# Substitutions in a minibinder against a DUF3037 domain-containing protein

Target, a DUF3037 domain-containing protein from Spirosomataceae: MKKYQYQVLRYVHDQFTGEFVNVGVVVYSPQESFLKAAVCQRFNRITSLFPAANWRFISKLVKSFERSILSYSNRHQLEYETPDTLLSITKTILPPDDSALVLTEVRFGIDIDMESALRGLFDSLVDRYISSNEQSLSDDDVWRKKYKSYFDQYKITEKLVPHNVDTKNDTIKFDKAWKNEIWHFYQPISFDLQNNESIKNKVYRWSGILREMDTALEKVHITFMAILPKHQEKMYDFITHALDTDSESLKVELVQEDEAENLARRISAQMQEHFKNN

Starting minibinder, 68 residues: SNMTFEELLTEAVEAIDMLEATLEERYYYRAIDLLNRAIPKAVPEEAMNLLRIRGKVEKFYEERVLNR

A model of the two together, with the target as the first chain:
Amino acid sequence: MKKYQYQVLRYVHDQFTGEFVNVGVVVYSPQESFLKAAVCQRFNRITSLFPAANWRFISKLVKSFERSILSYSNRHQLEYETPDTLLSITKTILPPDDSALVLTEVRFGIDIDMESALRGLFDSLVDRYISSNEQSLSDDDVWRKKYKSYFDQYKITEKLVPHNVDTKNDTIKFDKAWKNEIWHFYQPISFDLQNNESIKNKVYRWSGILREMDTALEKVHITFMAILPKHQEKMYDFITHALDTDSESLKVELVQEDEAENLARRISAQMQEHFKNN
Amino acid sequence: SNMTFEELLTEAVEAIDMLEATLEERYYYRAIDLLNRAIPKAVPEEAMNLLRIRGKVEKFYEERVLNR
């Protein structure tokens, strides 16, 4: 059984009212040579509570804190210094001031394993309701809830048909297609999923499909009608970079839900021009 | 005596380790006494941790000491 110290990292939205959200935890055990932080990766809870919150800025601050703790831990190993209190470490990393981030007083616990203690504290104090109660959206939910009404309004839906693309090694079906000089595909896709591993797996699957599509003999343009992971800059960059494919025969565009009406207007204009000449 | 919260935790860890190593009843009662003295000094999060650990110690004693 091992003793540890910890502090909770809080985002204070309004210092006047004291309204806050827990965004991280740092655990210290000098006897176990353990110093580590865990910080939130998802900021949709903060923006749901405080719509005006700058989640990109908050994300940058919590990542900077986590990196500073890691840097101190690595230097502490090299210098063989063992502070008695966690506070003496965190005072140098996040001094008390009027910044958006604050730490609680030093608290204590006992556990068998320090990694398990850190994970347990993070799950209970920071991530408590997100993993158990958050609903994910399916690809069909993205279509029905975010795009379909605009496509119906501009009379696009009635002009879309299923189409199969024969590639070198596969036949790939799209449910929403039309053709002028090239095939246009509109693929609903949700990255609003329960965890980052599910998002990564979907990205890898689509990256593989896009690589196979590049072996098709026909020219294609795929528009992903997406919901991206809310307030996760690293995952957002991963998705957009991984799906950024452009070749002579394959063009890929990624569209977000706030662009849904603009997309519908662009498609409608393209269809009107095409059918006018035919 | 006026043991601090941190001192009570240190002594409780030692008592639990001795219980696990020796299976002697005296270390069980010492561990439970120290945990029970620490809980009123704890903030809510700390108290919940200690209550969970007390439950594990009670279960270990029942399964490994009493049922042997």
């Amino acid at each position: 059984m091992k003793k540890y110290q910890y502090q909770v990292l809080r985002y204070v939205h309004d210092q006047f009212t004291g309204e806050f959200v827990n965004v991280g935890v740092v655990v210290y055990s000098p006897q176990e040579s353990f110093l580590k932080a865990a910080v939130c990766q998802r900021f949709n809870r903060i923006t749901s509570l405080f719509p005006a919150a700058n989640w990109r800025f908050i994300s940058k601050l919590v990542k900077s804190f986590e990196r500073s703790i890691l840097s101190y831990s690595n230097r502490h190993q090299l210098e063989y210094e063992t502070p008695d209190t966690l506070l003496s470490i965190t005072k140098t990393i996040l001094p008390p001031d009027d910044s958006a981030l604050v730490l609680t007083e030093v608290r204590f616990g006992i556990d068998i394993d320090m990694e398990s203690a850190l994970r347990g504290l993070f799950d209970s104090l920071v991530d408590r309701y997100i993993s158990s109660n958050e609903q994910s959206l399916s690809d069909d939910d993205v279509w029905r809830k975010k795009y379909k009404s605009y496509f119906d309004q501009y009379k696009i839906t009635e002009k879309l048909v299923p189409h199969n693309v024969d590639t070198k090694n596969d036949t790939i079906k799209f449910d929403k297609a039309w053709k002028n000089e090239i095939w246009h595909f509109y693929q609903p896709i949700s990255f609003d999923l329960q965890n980052n591993e599910s998002i990564k797996n979907k990205v890898y699957r689509w990256s593989g499909i896009l690589r196979e599509m590049d072996t098709a003999l026909e020219k294609v343009h795929i528009t992903f009608m997406a919901i991206l992971p809310k307030h996760q800059e690293k995952m957002y960059d991963f998705i957009t970079h991984a799906l950024d494919t452009d070749s002579e025969s394959l063009k890929v565009e990624l569209v977000q839900e706030d662009e849904a009406e603009n997309l519908a207007r662009r498609i409608s204009a393209q269809m009107q021009e095409h059918f006018k000449n035919n | 005596s006026n043991m601090t919260f941190e001192e009570l935790l240190t002594e409780a860890v030692e008592a639990i380790d001795m219980l696990e190593a020796t299976l002697e009843e005296r270390y069980y009662y010492r561990a439970i006494d120290l945990l029970n003295r620490a809980i009123p000094k704890a903030v809510p999060e700390e108290a919940m941790n200690l209550l969970r650990i007390r439950g594990k110690v009670e279960k270990f004693y029942e399964e490994r000491v009493l049922n042997r």

All structures and outcomes below were computed by prediction, and none was measured.

## Step 1: Phe5→Met

In the Phe5→Met variant, predicted recognition of the target improved over the starting design. In binder helix 1, Phe5 had rested against target Phe108, which methionine only grazed. Binder Glu46 gained contact with target Tyr6, while binder Leu50 left target Ile110. These contacts did not clearly explain the gain. The variant became the current lead.

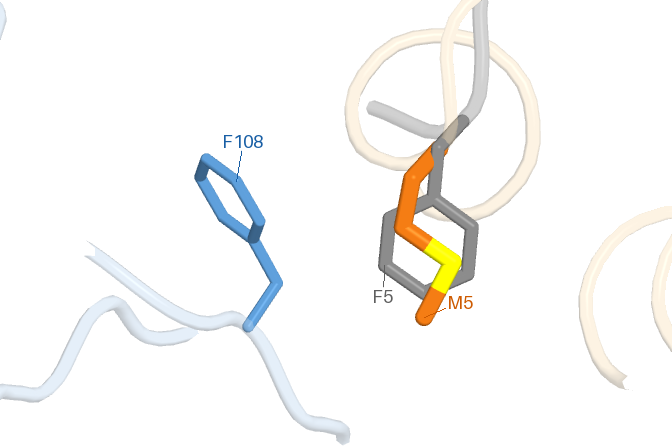
Phe5→Met beside target Phe108, with the old side chain in gray, the new one in orange and the target in blue. The close-ups each come from a single predicted structure, whose polar contacts are dashed; a bond that most other predictions lack is treated as absent in the text.

## Step 2: Ile16→Pro/Asn49→Gln

Ile16→Pro/Asn49→Gln registered a large regression from the current lead in predicted binding. Binder Ile16 had touched target Met1, and Asn49, in binder helix 3, had hydrogen-bonded to the backbone of target Ile110. The variant could not be placed reliably. Proline may have disrupted helix 1, or the longer glutamine may have missed the backbone bond. Neither was kept.

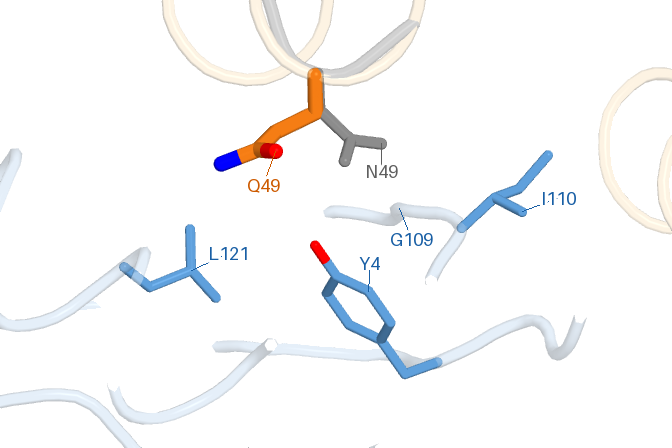
Asn49→Gln laid onto the earlier pose, near target Tyr4, Gly109, Ile110 and Leu121.

## Step 3: Leu23→Arg

The Leu23→Arg variant, modelled with the target, seemed no different as a binder. Neither side chain at this loop position made lasting contact with the target, which probably explained why the added charge mattered little. The current lead stood.

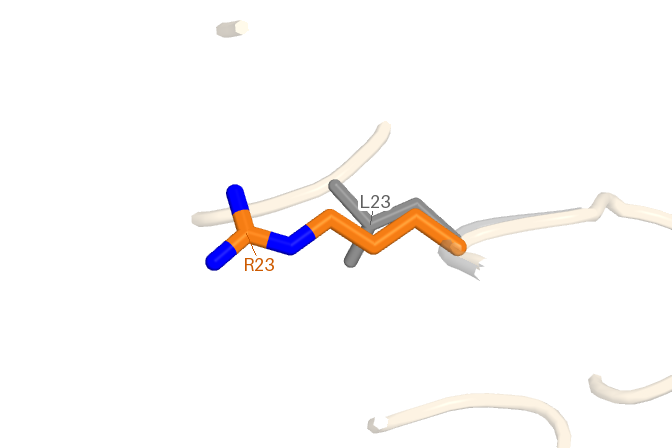
Leu23→Arg, with no target residue close enough to be drawn.

## Step 4: Lys56→Met

With Lys56→Met, the complex was predicted to form more readily. In binder helix 3, lysine had only brushed target Met1, whereas methionine settled against target Ile112, suggesting that this spot suited a nonpolar side chain.

Binder Glu46 also gained a hydrogen bond to target Tyr6 and a salt bridge to target Arg107, and binder Leu50 returned to target Ile110. Binder Glu6 and Leu9 lost interactions with target Lys3, and binder Glu45 lost its hydrogen bond to target Tyr6. Met56 was carried forward.

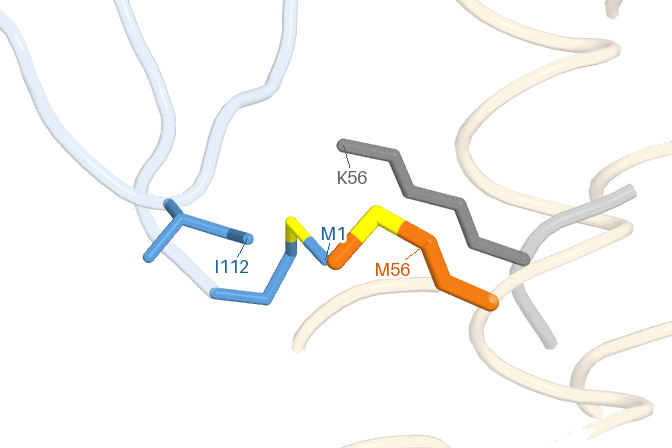
Lys56→Met beside target Met1 and Ile112.

## Step 5: Glu6→Leu/Val13→Ala

Under Glu6→Leu/Val13→Ala, both in helix 1, predicted affinity held about steady. Leucine lay against target Phe108 as glutamate had. The smaller alanine still reached target Met1 but no longer Ile110. The binder shifted, and its Asp17 gained a hydrogen bond to the backbone of target Met1, perhaps offsetting the lost packing. The pair was not retained.

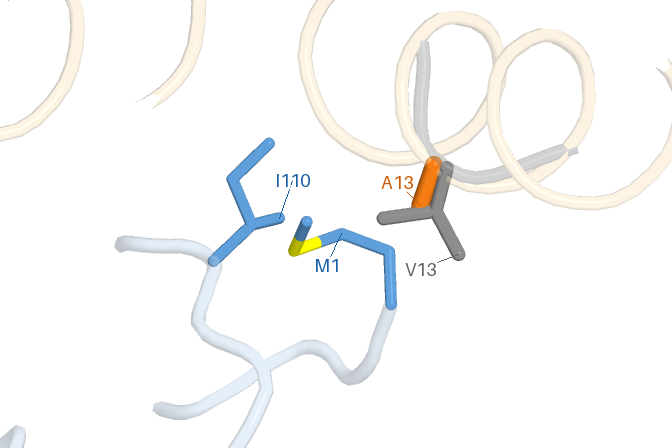
Val13→Ala near target Met1 and Ile110, with the old binder laid onto the new pose.

## Step 6: Glu46→Tyr

Introducing Glu46→Tyr brought a steep decline in predicted binding. This helix 3 glutamate had touched and hydrogen-bonded to target Tyr6 and paired with the positive charge of target Arg107. Tyrosine instead met target Gly109 and bonded to the backbone of Ile110, while binder Asn49 lost its own bond to that backbone. The bulky, neutral ring apparently moved the binder into a poorer position. Glu46 stayed.

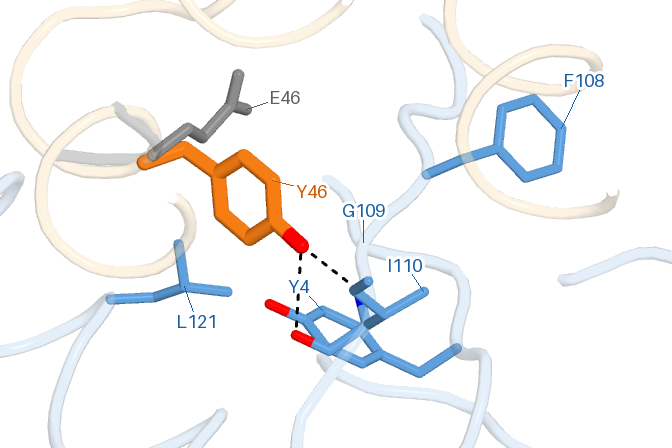
Glu46→Tyr near target Tyr4, Phe108, Gly109 and Ile110, with the old binder laid onto the new pose.

## Step 7: Glu46→Asp/Arg52→Lys

In the Glu46→Asp/Arg52→Lys variant, computed recognition was poorer than in the current lead. Both helix 3 substitutions preserved charge but shortened reach. Binder Asp46 held on to target Tyr6 but lost the salt bridge to target Arg107, which binder Glu45 took up. Binder Lys52 did not maintain arginine's salt bridge to target Asp111. Charge alone seemed insufficient, though the cost could not be assigned to either position. Both were dropped.

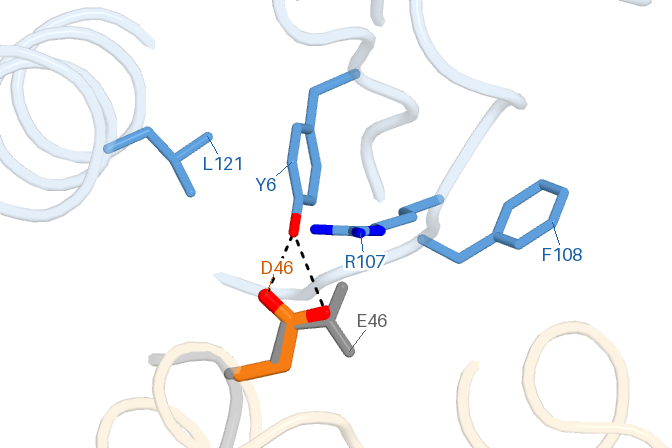
Glu46→Asp among target Tyr6, Arg107, Phe108 and Leu121.

## Step 8: Met56→Gln

Met56→Gln marked a large regression in modelled binding. Methionine had nestled against target Ile112, but glutamine only skimmed that residue and target Met1, and the binder moved. As the side chains are similar in size, polarity was the likely cause, in keeping with the earlier result for lysine. Met56 remained.

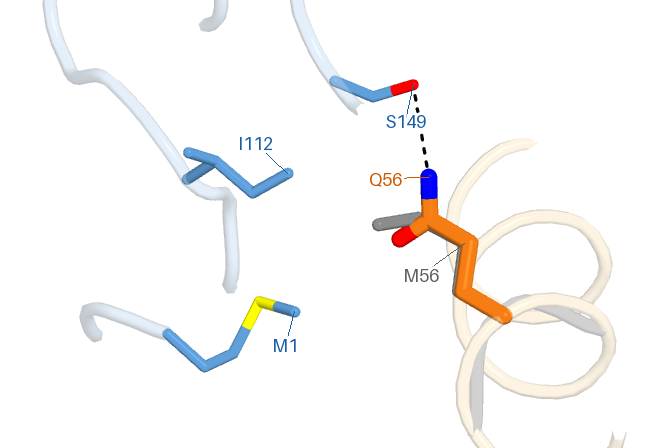
Met56→Gln near target Met1, Ile112 and Ser149, with the old binder laid onto the new pose.

## Step 9: Val13→Thr/Val43→Tyr

Modelled in the complex, Val13→Thr/Val43→Tyr seemed about as strong a binder as the current lead. Threonine, shaped much like valine, preserved the packing against target Met1 and Ile110. In a binder loop, Tyr43 kept contact with target Arg107 and added a hydrogen bond to target Glu105.

Binder Asp17 bonded to the backbone of target Met1, and binder Glu45 engaged target Tyr6, but binder Glu46 lost its Tyr6 contacts and its salt bridge to Arg107. Gains and losses may have cancelled. The current lead was unchanged.

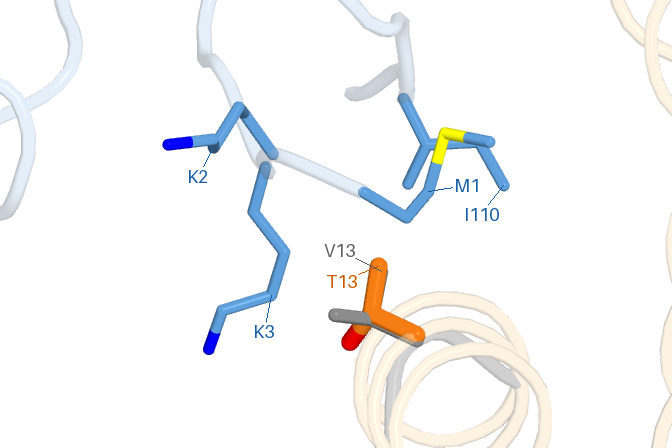
Val13→Thr beside target Met1, Lys2, Lys3 and Ile110.

## Step 10: Val13→Trp

With Val13→Trp, the complex was expected to form far less readily. Valine had fitted against target Met1 and Ile110, but no dependable arrangement emerged with tryptophan. Since variants carrying alanine or threonine had been tolerated, the large ring probably lacked room. Val13 stayed.

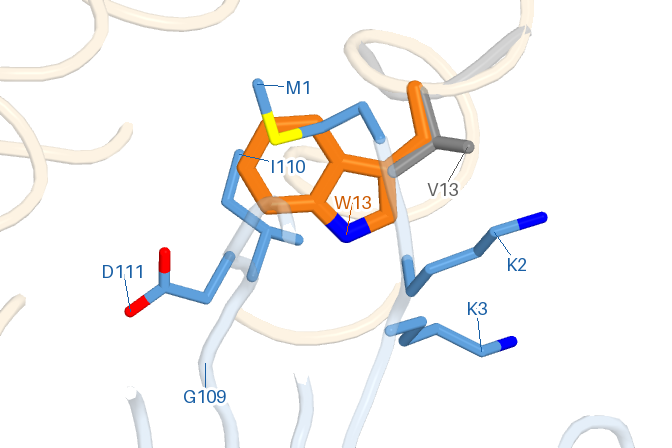
Val13→Trp laid onto the earlier pose, near target Met1, Lys3, Gly109 and Ile110.

## Step 11: Leu35→Val

Under Leu35→Val, computed affinity was essentially unchanged. Leucine, in binder helix 2, had only just reached target Ile110, and the shorter valine made no persistent contact. That marginal touch apparently contributed little. The substitution was not adopted.

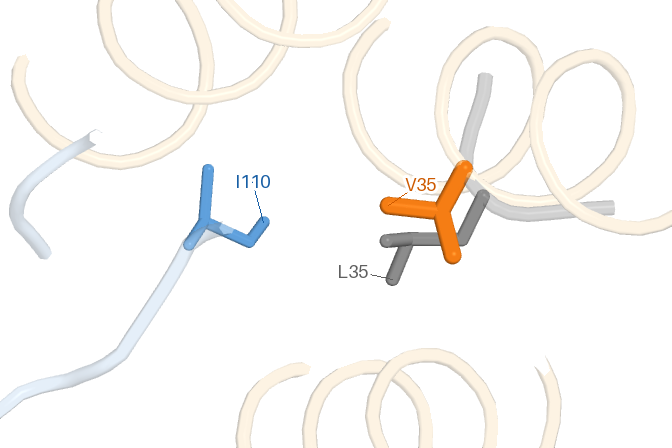
Leu35→Val near target Ile110.

## Step 12: Pro40→Ala/Glu45→Asp

Introducing Pro40→Ala/Glu45→Asp gave an improvement in predicted binding. Position 40, in binder helix 2, had no stable target contact before or after. In helix 3, Glu45 had leaned on target Leu125. Aspartate kept that contact and also lay against target Tyr6 and Arg107, hydrogen-bonding to the former and forming a salt bridge with the latter.

Binder Glu46 gave up its own salt bridge, now bonded to Tyr6 through its backbone, and gained a hydrogen bond to the backbone of target Phe108. Binder Met5 closed onto Phe108 too. The shorter acid may have placed its charge better, but an effect of removing proline could not be excluded. Both substitutions entered the current lead.

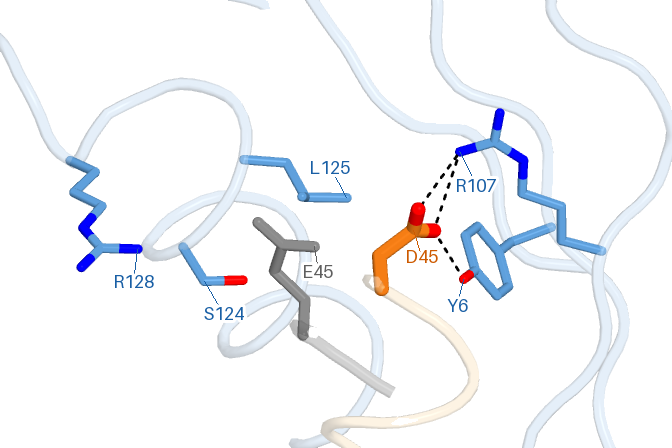
Glu45→Asp among target Tyr6, Arg107, Ser124, Leu125 and Arg128.

## Step 13: Glu6→Trp/Val13→Ile

In the Glu6→Trp/Val13→Ile variant, predicted recognition roughly equalled that of the current lead. Tryptophan retained contact with target Phe108 and spread over target Lys3, Tyr4, Gln5 and Pro30. Isoleucine reached target Lys2 and Lys3 as well as Met1 and Ile110. However, binder Ile16 left target Met1, and target Tyr6 lost its packing with binder Asp45 and its bond to the backbone of binder Glu46. Broader contact brought no net benefit, and the pair was set aside.

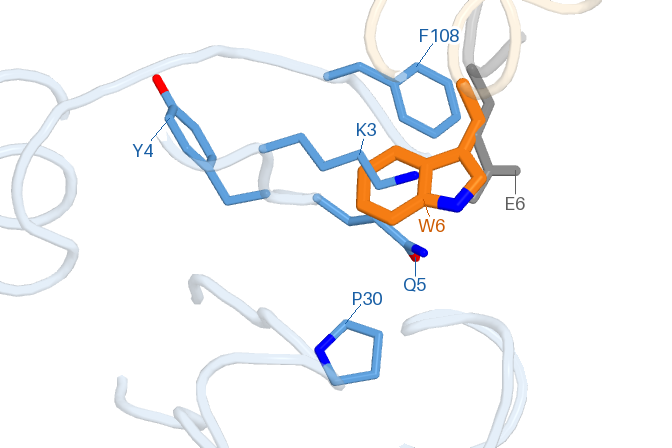
Glu6→Trp beside target Lys3, Tyr4, Gln5, Pro30 and Phe108.

## Step 14: Glu46→Phe

Glu46→Phe registered a severe regression in computed binding. Glutamate's packing against target Tyr6 and Arg107, and its hydrogen bonds with Tyr6 and Phe108, gave way to contact with target Gly109. The binder shifted: its Met5 left target Phe108, its Val43 left target Arg107, and its Asp45 lost the Tyr6 hydrogen bond while gaining a salt bridge to target Arg128. As with tyrosine, a ring here seemed to dislodge the surrounding interface. Glu46 was kept.

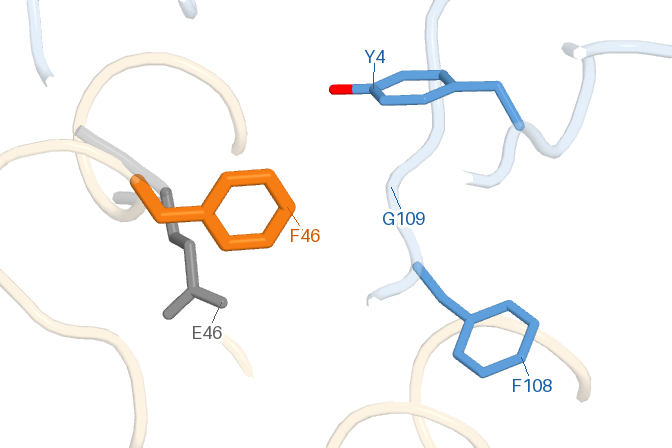
Glu46→Phe near target Tyr4, Phe108 and Gly109, with the old binder laid onto the new pose.

## Step 15: Val43→Asn/Arg52→Val

The Val43→Asn/Arg52→Val variant, as modelled, was seemingly a weaker binder. Binder Asn43 traded packing against target Arg107 for a hydrogen bond to target Glu105, and binder Val52 could not supply the salt bridge to target Asp111. Target Tyr6 also lost its packing with binder Asp45 and its bond to the binder's Glu46 backbone. The missing salt bridge was a plausible cause, as in step 7, although Arg52 was never changed alone. Neither substitution was kept.

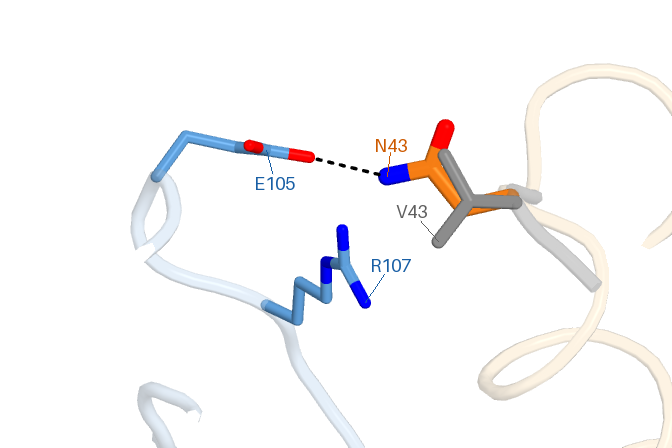
Val43→Asn beside target Glu105 and Arg107.

## Final design: Phe5→Met/Pro40→Ala/Glu45→Asp/Lys56→Met

The design from step 12 was the best overall, with a confidently predicted interface and far better computed binding than the start.

Final sequence: SNMTMEELLTEAVEAIDMLEATLEERYYYRAIDLLNRAIAKAVPDEAMNLLRIRGMVEKFYEERVLNR

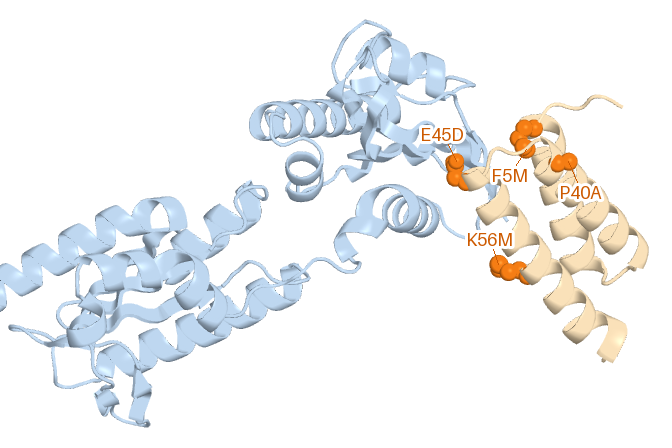
The whole final complex, with the target in pale blue, the binder in pale orange and the side chains that differ from the start as orange spheres.

## What this target wants from a binder

The predictions favored acidic residues on binder helix 3 facing target Tyr6 and Arg107: Glu46, and Asp45 as introduced together with Ala40. Along the same helix, the preferred design used Asn49 to bond to the backbone of target Ile110 and Arg52 to reach target Asp111, though neither was tested in isolation.

They also favored nonpolar packing on target Met1, Ile110 and Ile112, supplied by binder Val13, Ile16, Leu50, Ile53 and Met56, with the clearest evidence for Met56. Near target Phe108, methionine was preferred to phenylalanine at binder position 5, while position 6 accepted varied side chains. Position 13 tolerated small or beta-branched residues.

The changes to avoid, by these predictions, were aromatic rings at binder position 46, tryptophan at 13, and glutamine or lysine at 56. Paired substitutions also cautioned, less conclusively, against proline at 16 and against replacing Asn49 or Arg52.